The target is a bacterial HD domain-containing protein.

Target sequence: MDPMTLIPDSRLAAAATELVRDTTSDLVYHHSRRVHLFGALRGRALGLAFDPELLYVGAMFHDLGLGEKHRTSGRRFEVDGAEEAAAFLRAQGADEDAVRRVWTAIALHTTPGIPAFMEPEVALVTAGVEYDVLGIGYDDPTAVTPEDRAAIVAAHPRPDFKRRILAAFTEGIAPRPDTTFGNVKADVLRHFVPGFTAGDFVTTIRESSWPE

Starting minibinder sequence: SPEDFPEFIEDPERARRFLEQIARAYPEAGKDPNSPYVQWLRQLIEYYRERGDEEGARMVEEFLRRYLSQ

The two are predicted to dock like this:
């Protein structure tokens, strides 16, 4: 099977592709395409009933909040991307349940261990991200065969991806260090932003204004 | 290091905007000439010079000078 046939062939999908091409780097664009494809393959292998168009919008918008336009928002970049996807879907006439599912998929895509318990589109955006960024599932050919992976990477290359994606995370997140509390984003800033000090949940409890 | 961010530091205008964003997010770092942020800016100046990008180097020097003045 040609995994590229898993990209929706619709006006909504084409509009999402155009918007993301216009507002993200080649790195983020190709990454987002791979996230959809890996997520869709996993959803099919598990027999999940997911909406391919909602999965695609979730995948295509999931890193849009890393863009320069959003860096001064003071919000988590996942929320910025989720808000853009919500606005896009509303403009396309999607109902609020579809909007909520995609918003949630994007908002939680850096939160391990929770999306898997939610709607298929929420779970599968995260599964695709974890496959492409963390290699989770890489050595298990059940959902994504080596043949499908090779075809996806040929269509959407990932040159020097490990370093470049860390750089993109840093560029998009470093201006808003307060948005990293309790999340893996703090690890990125700890490694790459010399002035960053991570929040500490235990210290916050201990030093609160409560006398006890 | 500067080598970890080649795409945006190879575009001096994008790099300048990033530095402005960082200065806003870490206001105390520019006030200490020994802070890790100031040390990183010095490394970025060297990165540009080693590659012959004197415009980039001068941009960062001007930025650093501004943020070292209280």
């Amino acid at each position: 099977m040609d995994p590229m046939t898993l990209i929706p062939d619709s006006r909504l999908a084409a509009a999402a592709t155009e918007l993301v091409r216009d507002t993200t780097s080649d790195l983020v664009y190709h990454h987002s395409r791979r996230v959809h494809l890996f997520g869709a393959l996993r959803g099919r292998a598990l027999g999940l009933a997911f909406d391919p168009e909602l999965l695609y919008v979730g995948a295509m918008f999931h890193d849009l909040g890393l863009g320069e336009k959003h860096r001064t928002s003071g919000r988590r970049f996942e929320v910025d991307g989720a808000e853009e996807a919500a606005a896009f879907l509303r403009a396309q006439g999607a109902d609020e349940d579809a909007v909520r599912r995609v918003w949630t998929a994007i908002a939680l895509h850096t939160t391990p261990g929770i999306p898997a318990f939610m709607e298929p589109e929420v779970a599968l955006v995260t599964a695709g991200v974890e496959y492409d960024v963390l290699g989770i599932g890489y050595d298990d050919p059940t959902a994504v065969t080596p043949e499908d992976r090779a075809a996806i990477v040929a269509a959407h290359p990932r040159p020097d991806f490990k370093r470049r994606i860390l750089a993109a995370f840093t560029e998009g997140i470093a201006p808003r260090p307060d948005t990293t509390f309790g999340n893996v984003k703090a690890d990125v800033l700890r490694h790459f932003v010399p002035g960053f000090t991570a929040g500490d949940f235990v210290t916050t409890i201990r030093e609160s204004s409560w006398p006890e | 290091s500067p080598e970890d961010f080649p795409e945006f530091i190879e575009d001096p205008e994008r790099a300048r905007r990033f530095l402005e964003q960082i200065a806003r997010a870490y206001p105390e770092a520019g006030k200490d000439p020994n802070s890790p942020y100031v040390q990183w800016l010095r490394q970025l100046i060297e990165y540009y010079r080693e590659r012959g990008d004197e415009e980039g180097a001068r941009m960062v020097e001007e930025f650093l000078r501004r943020y070292l003045s209280q």

All structures and binding outcomes here are computed predictions, with no affinity measurements behind them.

## Trial 1: L44W

L44, in the binder's third helix, had no lasting contact with the target. With L44W, the design was predicted to bind better and became the baseline.

W44 stayed clear of the target too. Elsewhere, binder D4 gained a backbone hydrogen bond to target R163, while binder E7 lost its salt bridge to target R164. The larger ring may have improved the binder's own packing, but the contacts do not establish a cause.

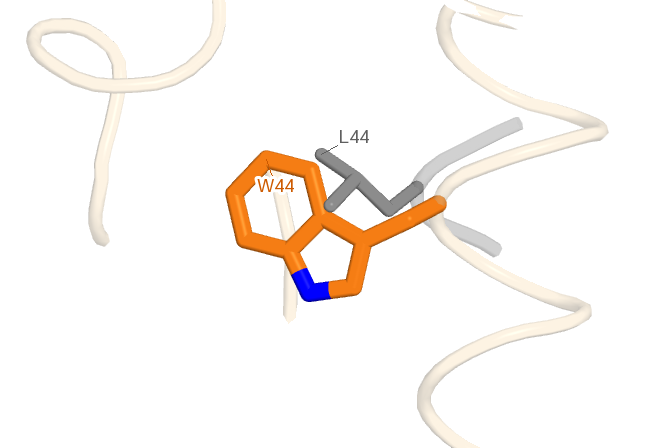
L44W, with no target residue near enough to draw; close-ups show old side chains in gray, new ones in orange and target residues in blue. Dashes in these pictures mark polar contacts in a single prediction; the text counts only contacts that most of the models share.

## Trial 2: Y37H/W40L

Both substitutions lay in the binder's third helix, where Y37 grazed target P194 and W40 rested against it. The pair was predicted to be strongly deleterious and was dropped.

The variant could not be placed reliably on the target. Aromatic rings stack well against proline, so losing the broad face of W40 is a plausible cause, though its effect cannot be separated from that of Y37H.

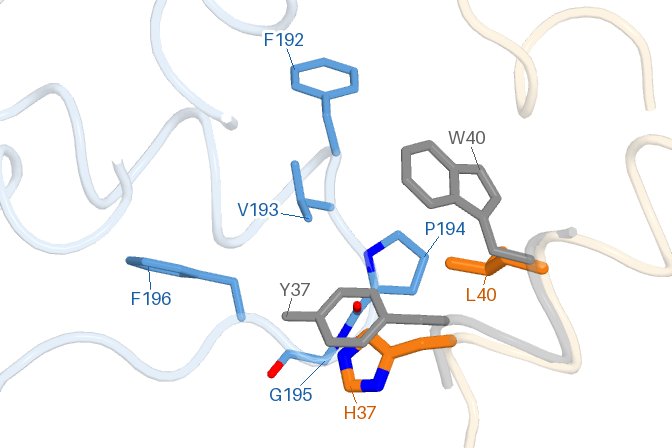
Y37H/W40L laid onto the earlier design's pose, beside target residues F192 to F196.

## Trial 3: D4Q

D4, in the binder's N-terminal loop, made a backbone hydrogen bond to target R163 and lay against target F192. D4Q was predicted to be neutral, leaving the baseline unchanged.

Q4 kept both interactions, and binder Y26 picked up a contact with target F196. A bond made through the backbone can survive a change of side chain, which may explain why the negative charge was dispensable.

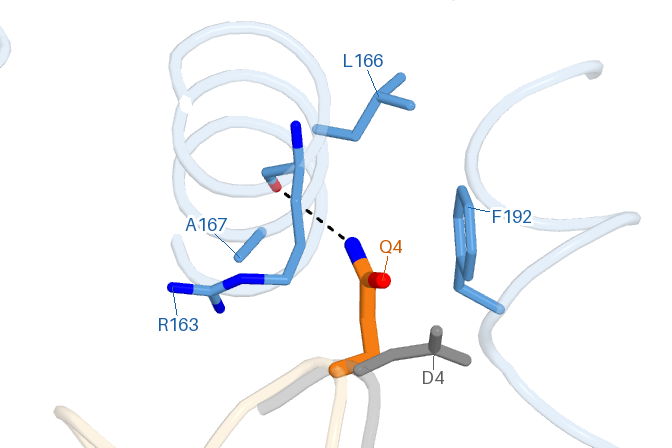
D4Q with target R163, L166, A167 and F192.

## Trial 4: F18D/Y26F

F18, in the binder's second helix, covered target E171, A174 and P175. Y26, in the following loop, hydrogen-bonded to the backbone of target A174 and touched P177. Predicted to bind far worse, F18D/Y26F was discarded.

No dependable binding mode emerged. Aspartate would put a negative charge on a largely nonpolar patch beside target E171, and phenylalanine lacks tyrosine's hydrogen-bonding hydroxyl. Either change could have been costly.

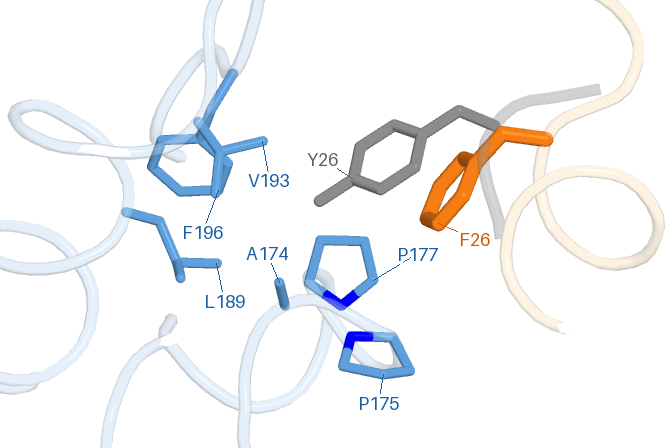
Y26F laid onto the earlier design's pose, with target A174, P175, P177, L189, V193 and F196.

## Trial 5: Y26N/W40F

This trial shortened two binder aromatics: Y26, which met target A174 and P177, and W40, which met target P194. The prediction was for much worse binding, so the baseline stood.

The variant's position on the target was uncertain. Smaller side chains probably covered the proline-bearing surface less well, but this trial cannot divide the loss between them.

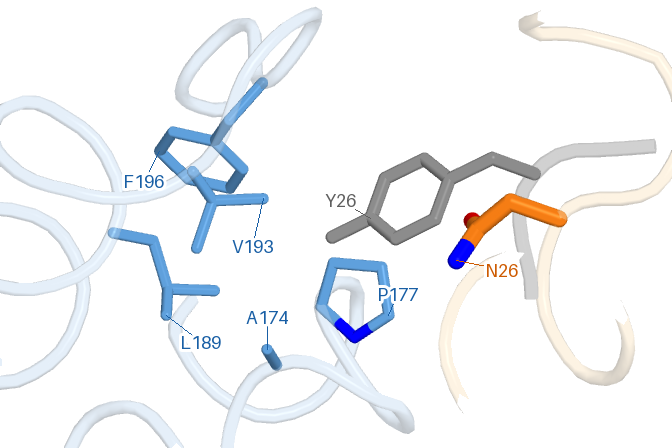
Y26N with target A174, P177, L189, V193 and F196.

## Trial 6: P36D

P36, early in the binder's third helix, touched target P194 and G195. Predicted binding was essentially unchanged by P36D, which was not kept.

D36 still touched P194, suggesting that proline is not required here. Binder R17 lost its packing against target E68, and the N-terminal contacts shuffled. The backbone hydrogen bond to target R163 passed from binder D4 to E3, binder P6 met target R164, and binder E7 switched its salt bridge from R163 to R164.

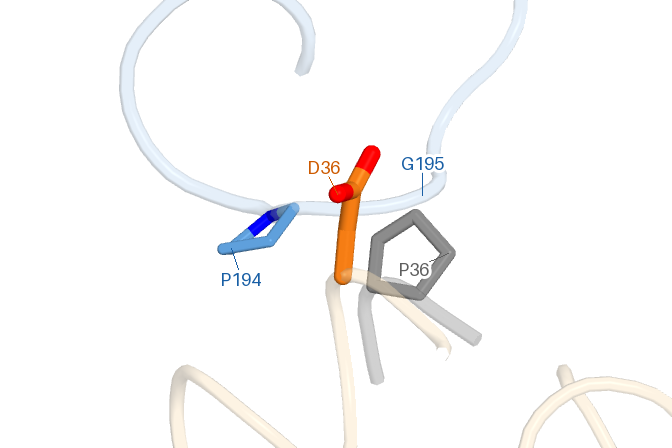
P36D with target P194 and G195.

## Trial 7: R14N

R14, in the binder's second helix, formed a salt bridge with target E171. R14N was predicted to bind worse and was set aside.

N14 only brushed target E68 and R71. Asparagine is short and uncharged, so the likely cost was the missing charge pair with E171.

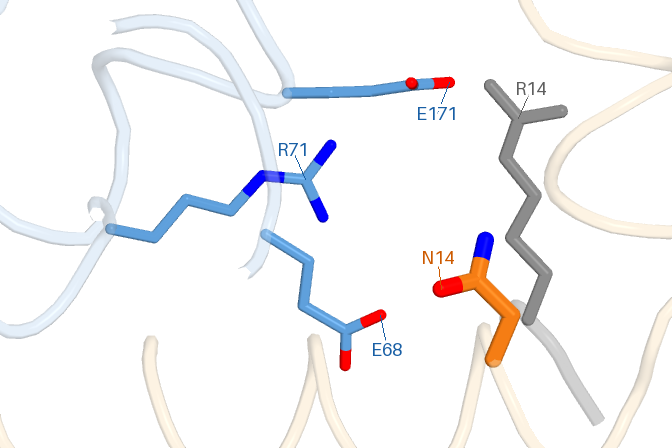
R14N with target E68, R71 and E171.

## Trial 8: Y67L

Y67, in the binder's fourth helix, made no persistent target contact. Y67L was predicted to be beneficial and joined L44W in the baseline.

L67 also stayed off the interface. Binder F18 lost contact with target P175, and the N-terminal contacts shifted as in trial 6. Since that trial was neutral, the shift is a poor explanation for the gain. An effect on the binder's fold is possible.

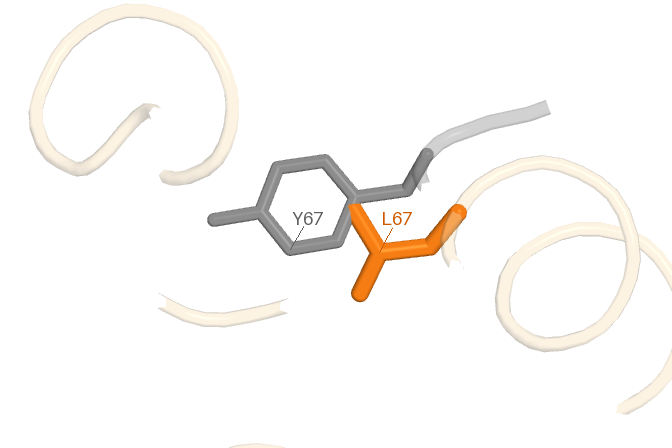
Y67L, with no target residue close enough to show.

## Trial 9: Q39R

Q39 sat in the binder's third helix without engaging the target. Q39R made no appreciable difference to predicted binding and was not adopted in this trial.

R39 found no regular partner on the target either, which probably left the added charge with little to influence.

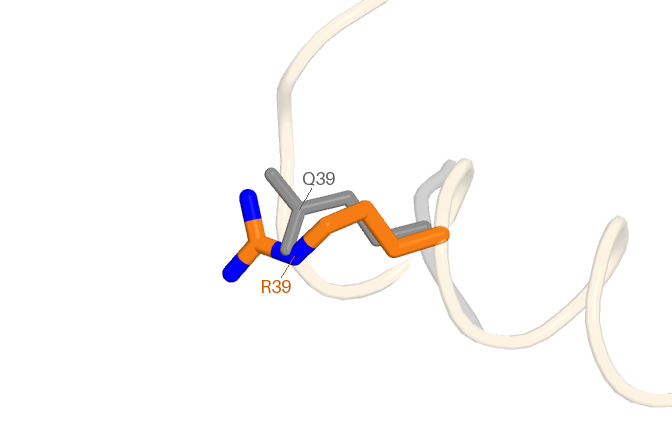
Q39R, with no target residue within drawing range.

## Trial 10: A15F/Q39R

Q39R was now paired with a substitution at A15, in the binder's second helix. Neither original residue contacted the target consistently. The double variant was predicted to bind better, and both substitutions entered the baseline.

Neither new side chain engaged the target, although binder A25 gained contact with target P177 and binder P36 lost contact with target P194. Because Q39R alone was neutral on the same baseline, the gain points to A15F, alone or in concert with R39. Its ring may support the second helix from within the binder.

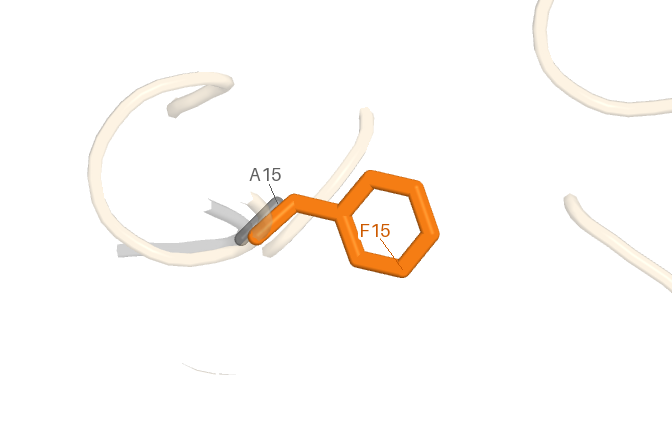
A15F, with no target residue near enough to appear.

## Trial 11: I22L

I22, in the binder's second helix, lay against target A174 and P175. I22L was predicted to improve binding and was carried forward.

L22 kept only the A174 contact, while neighboring binder Q21 gained a hydrogen bond to target R71. Leucine is as hydrophobic as isoleucine, but branches farther from the backbone and suits helices better. It may have let this helix settle with Q21 better placed.

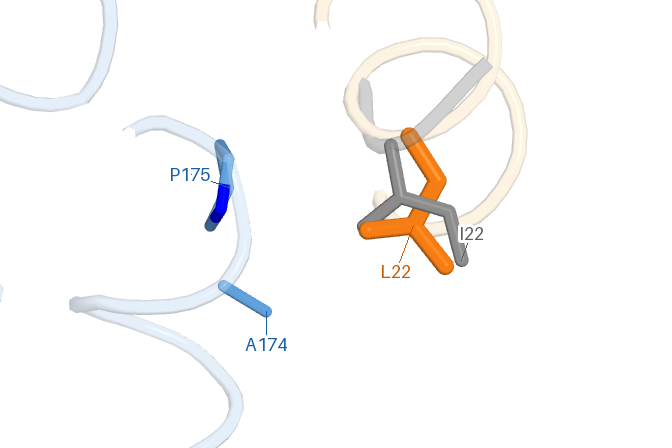
I22L with target A174 and P175.

## Trial 12: R14E

Binder R14 still formed its salt bridge with target E171. R14E reversed the charge and was predicted to be severely deleterious, so arginine stayed.

The variant had no trustworthy modelled placement. Glutamate would replace attraction to E171 with repulsion, which could explain why it fared worse than uncharged asparagine had.

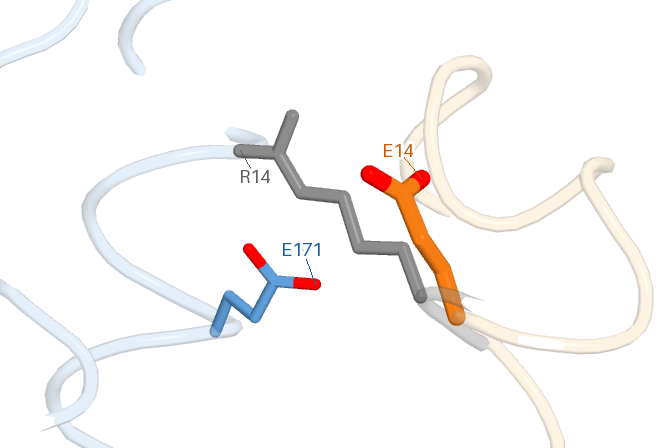
R14E with target E171.

## Trial 13: Y26N

Here Y26N was tested alone. Binder Y26 hydrogen-bonded to the backbone of target A174 and nestled against A174, P177 and V193. The variant was predicted to bind worse and was not retained.

N26 held none of these contacts, and binder Q21 lost its hydrogen bond to target R71. Asparagine can donate hydrogen bonds, but it apparently lacked the reach and nonpolar surface that tyrosine supplied.

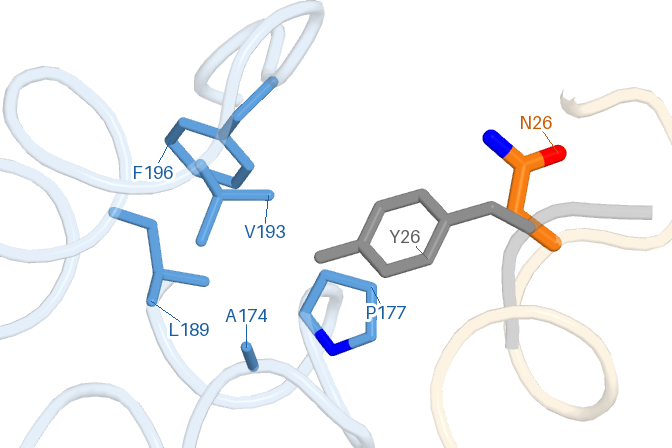
Y26N with target A174, P177, L189, V193 and F196.

## Trial 14: E7R

E7, in the binder's first helix, made a salt bridge with target R164. With E7R, predicted binding became far worse, and the baseline was unchanged.

R7 merely skimmed target R163, and binder Q21 lost its hydrogen bonds to target E68 and R71. A positive charge facing the target's arginines was probably repelled, perhaps disturbing the fit farther along the interface.

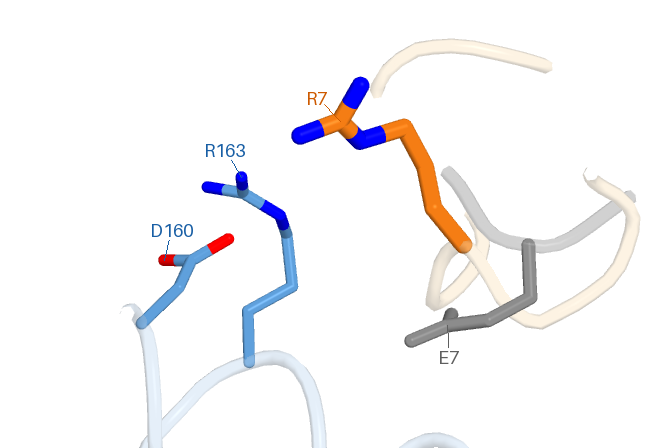
E7R with target D160 and R163, the old binder laid onto the new pose.

## Trial 15: A25Y

A25, at the end of the binder's second helix, touched target P175. A25Y was predicted to bind much worse and was dropped.

Y25 reached both P175 and P177, and binder R17 gained packing against target E68, but binder Q21 lost its hydrogen bonds to target E68 and R71. The bulky ring may have nudged the helix out of position, so that added contact came with a poorer fit.

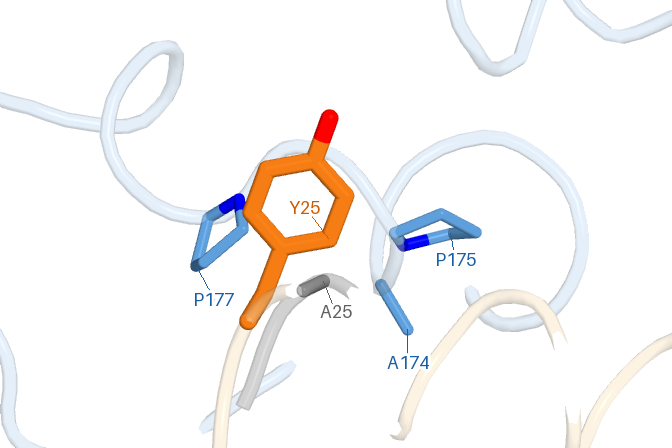
A25Y with target A174, P175 and P177.

## Trial 16: R14L

R14L put a hydrophobic side chain in place of the binder arginine that paired with target E171. It was predicted to be deleterious and was not kept.

L14 did not engage the target. Binder E7 lost its salt bridge to target R164 and sat near the like-charged E171. Binder Q21 lost its hydrogen bonds to target E68 and R71, though it still touched R71, and binder R17 leaned against E68. As with asparagine and glutamate, the likely problem was leaving E171 without its positive partner.

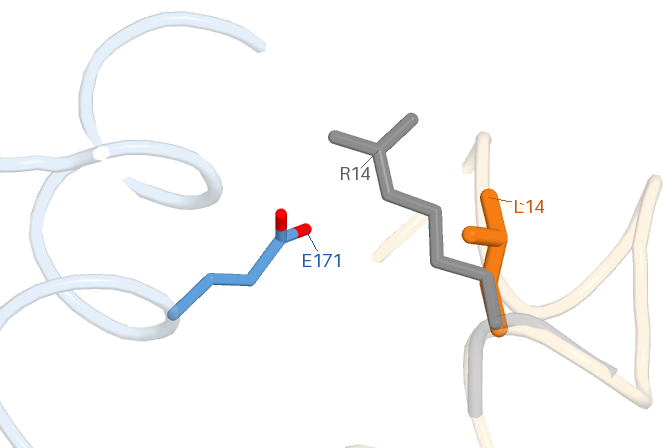
R14L with target E171.

## What this target wants from a binder

The best design came from trial 11 and carried A15F/I22L/Q39R/L44W/Y67L. It had a confidently modelled interface and was predicted to bind far better than the starting design.

Final sequence: SPEDFPEFIEDPERFRRFLEQLARAYPEAGKDPNSPYVRWLRQWIEYYRERGDEEGARMVEEFLRRLLSQ

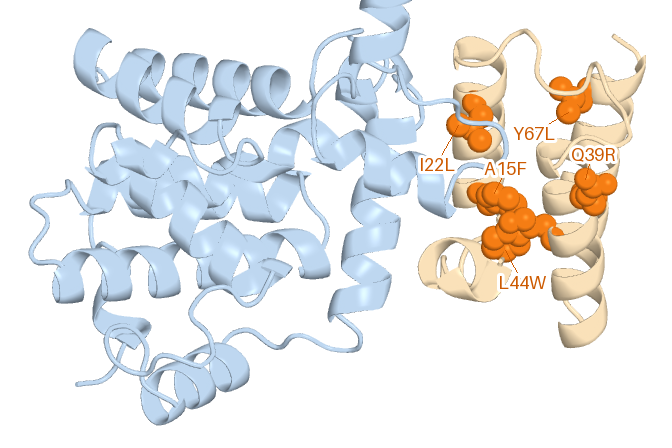
The final complex, with the target in pale blue, the binder in pale orange and side chains that differ from the start as orange spheres.

The predictions favor matched charges along one part of the interface: arginine at binder position 14 for target E171, and an acidic residue at position 7 for target R164. In the final model, binder E10 also paired with target R164, binder R17 paired with target E68, and binder Q21 hydrogen-bonded to target E68 and R71. Those positions were never varied, but Q21's bonding was lost in several variants predicted to bind worse.

Around target A174, P175 and P177, the predictions favor well-fitted nonpolar side chains on the binder: leucine at 22, a small residue at 25, and tyrosine at 26, offering both a ring and a hydrogen bond to the target backbone. Binder F18 on this patch and W40 against target P194 also look worth keeping, although they were only changed alongside other residues. Binder F5, against target A167, T170 and F192, went untested.

Binder positions 4, 36 and 39 tolerated the substitutions tried. Larger aromatics at 15 and 44 and leucine at 67 accompanied predicted gains without contacting the target, so the binder's own packing deserves attention. The predictions argue against reversing the charge at 7 or 14, removing it at 14, adding bulk at 25 or shortening the side chain at 26.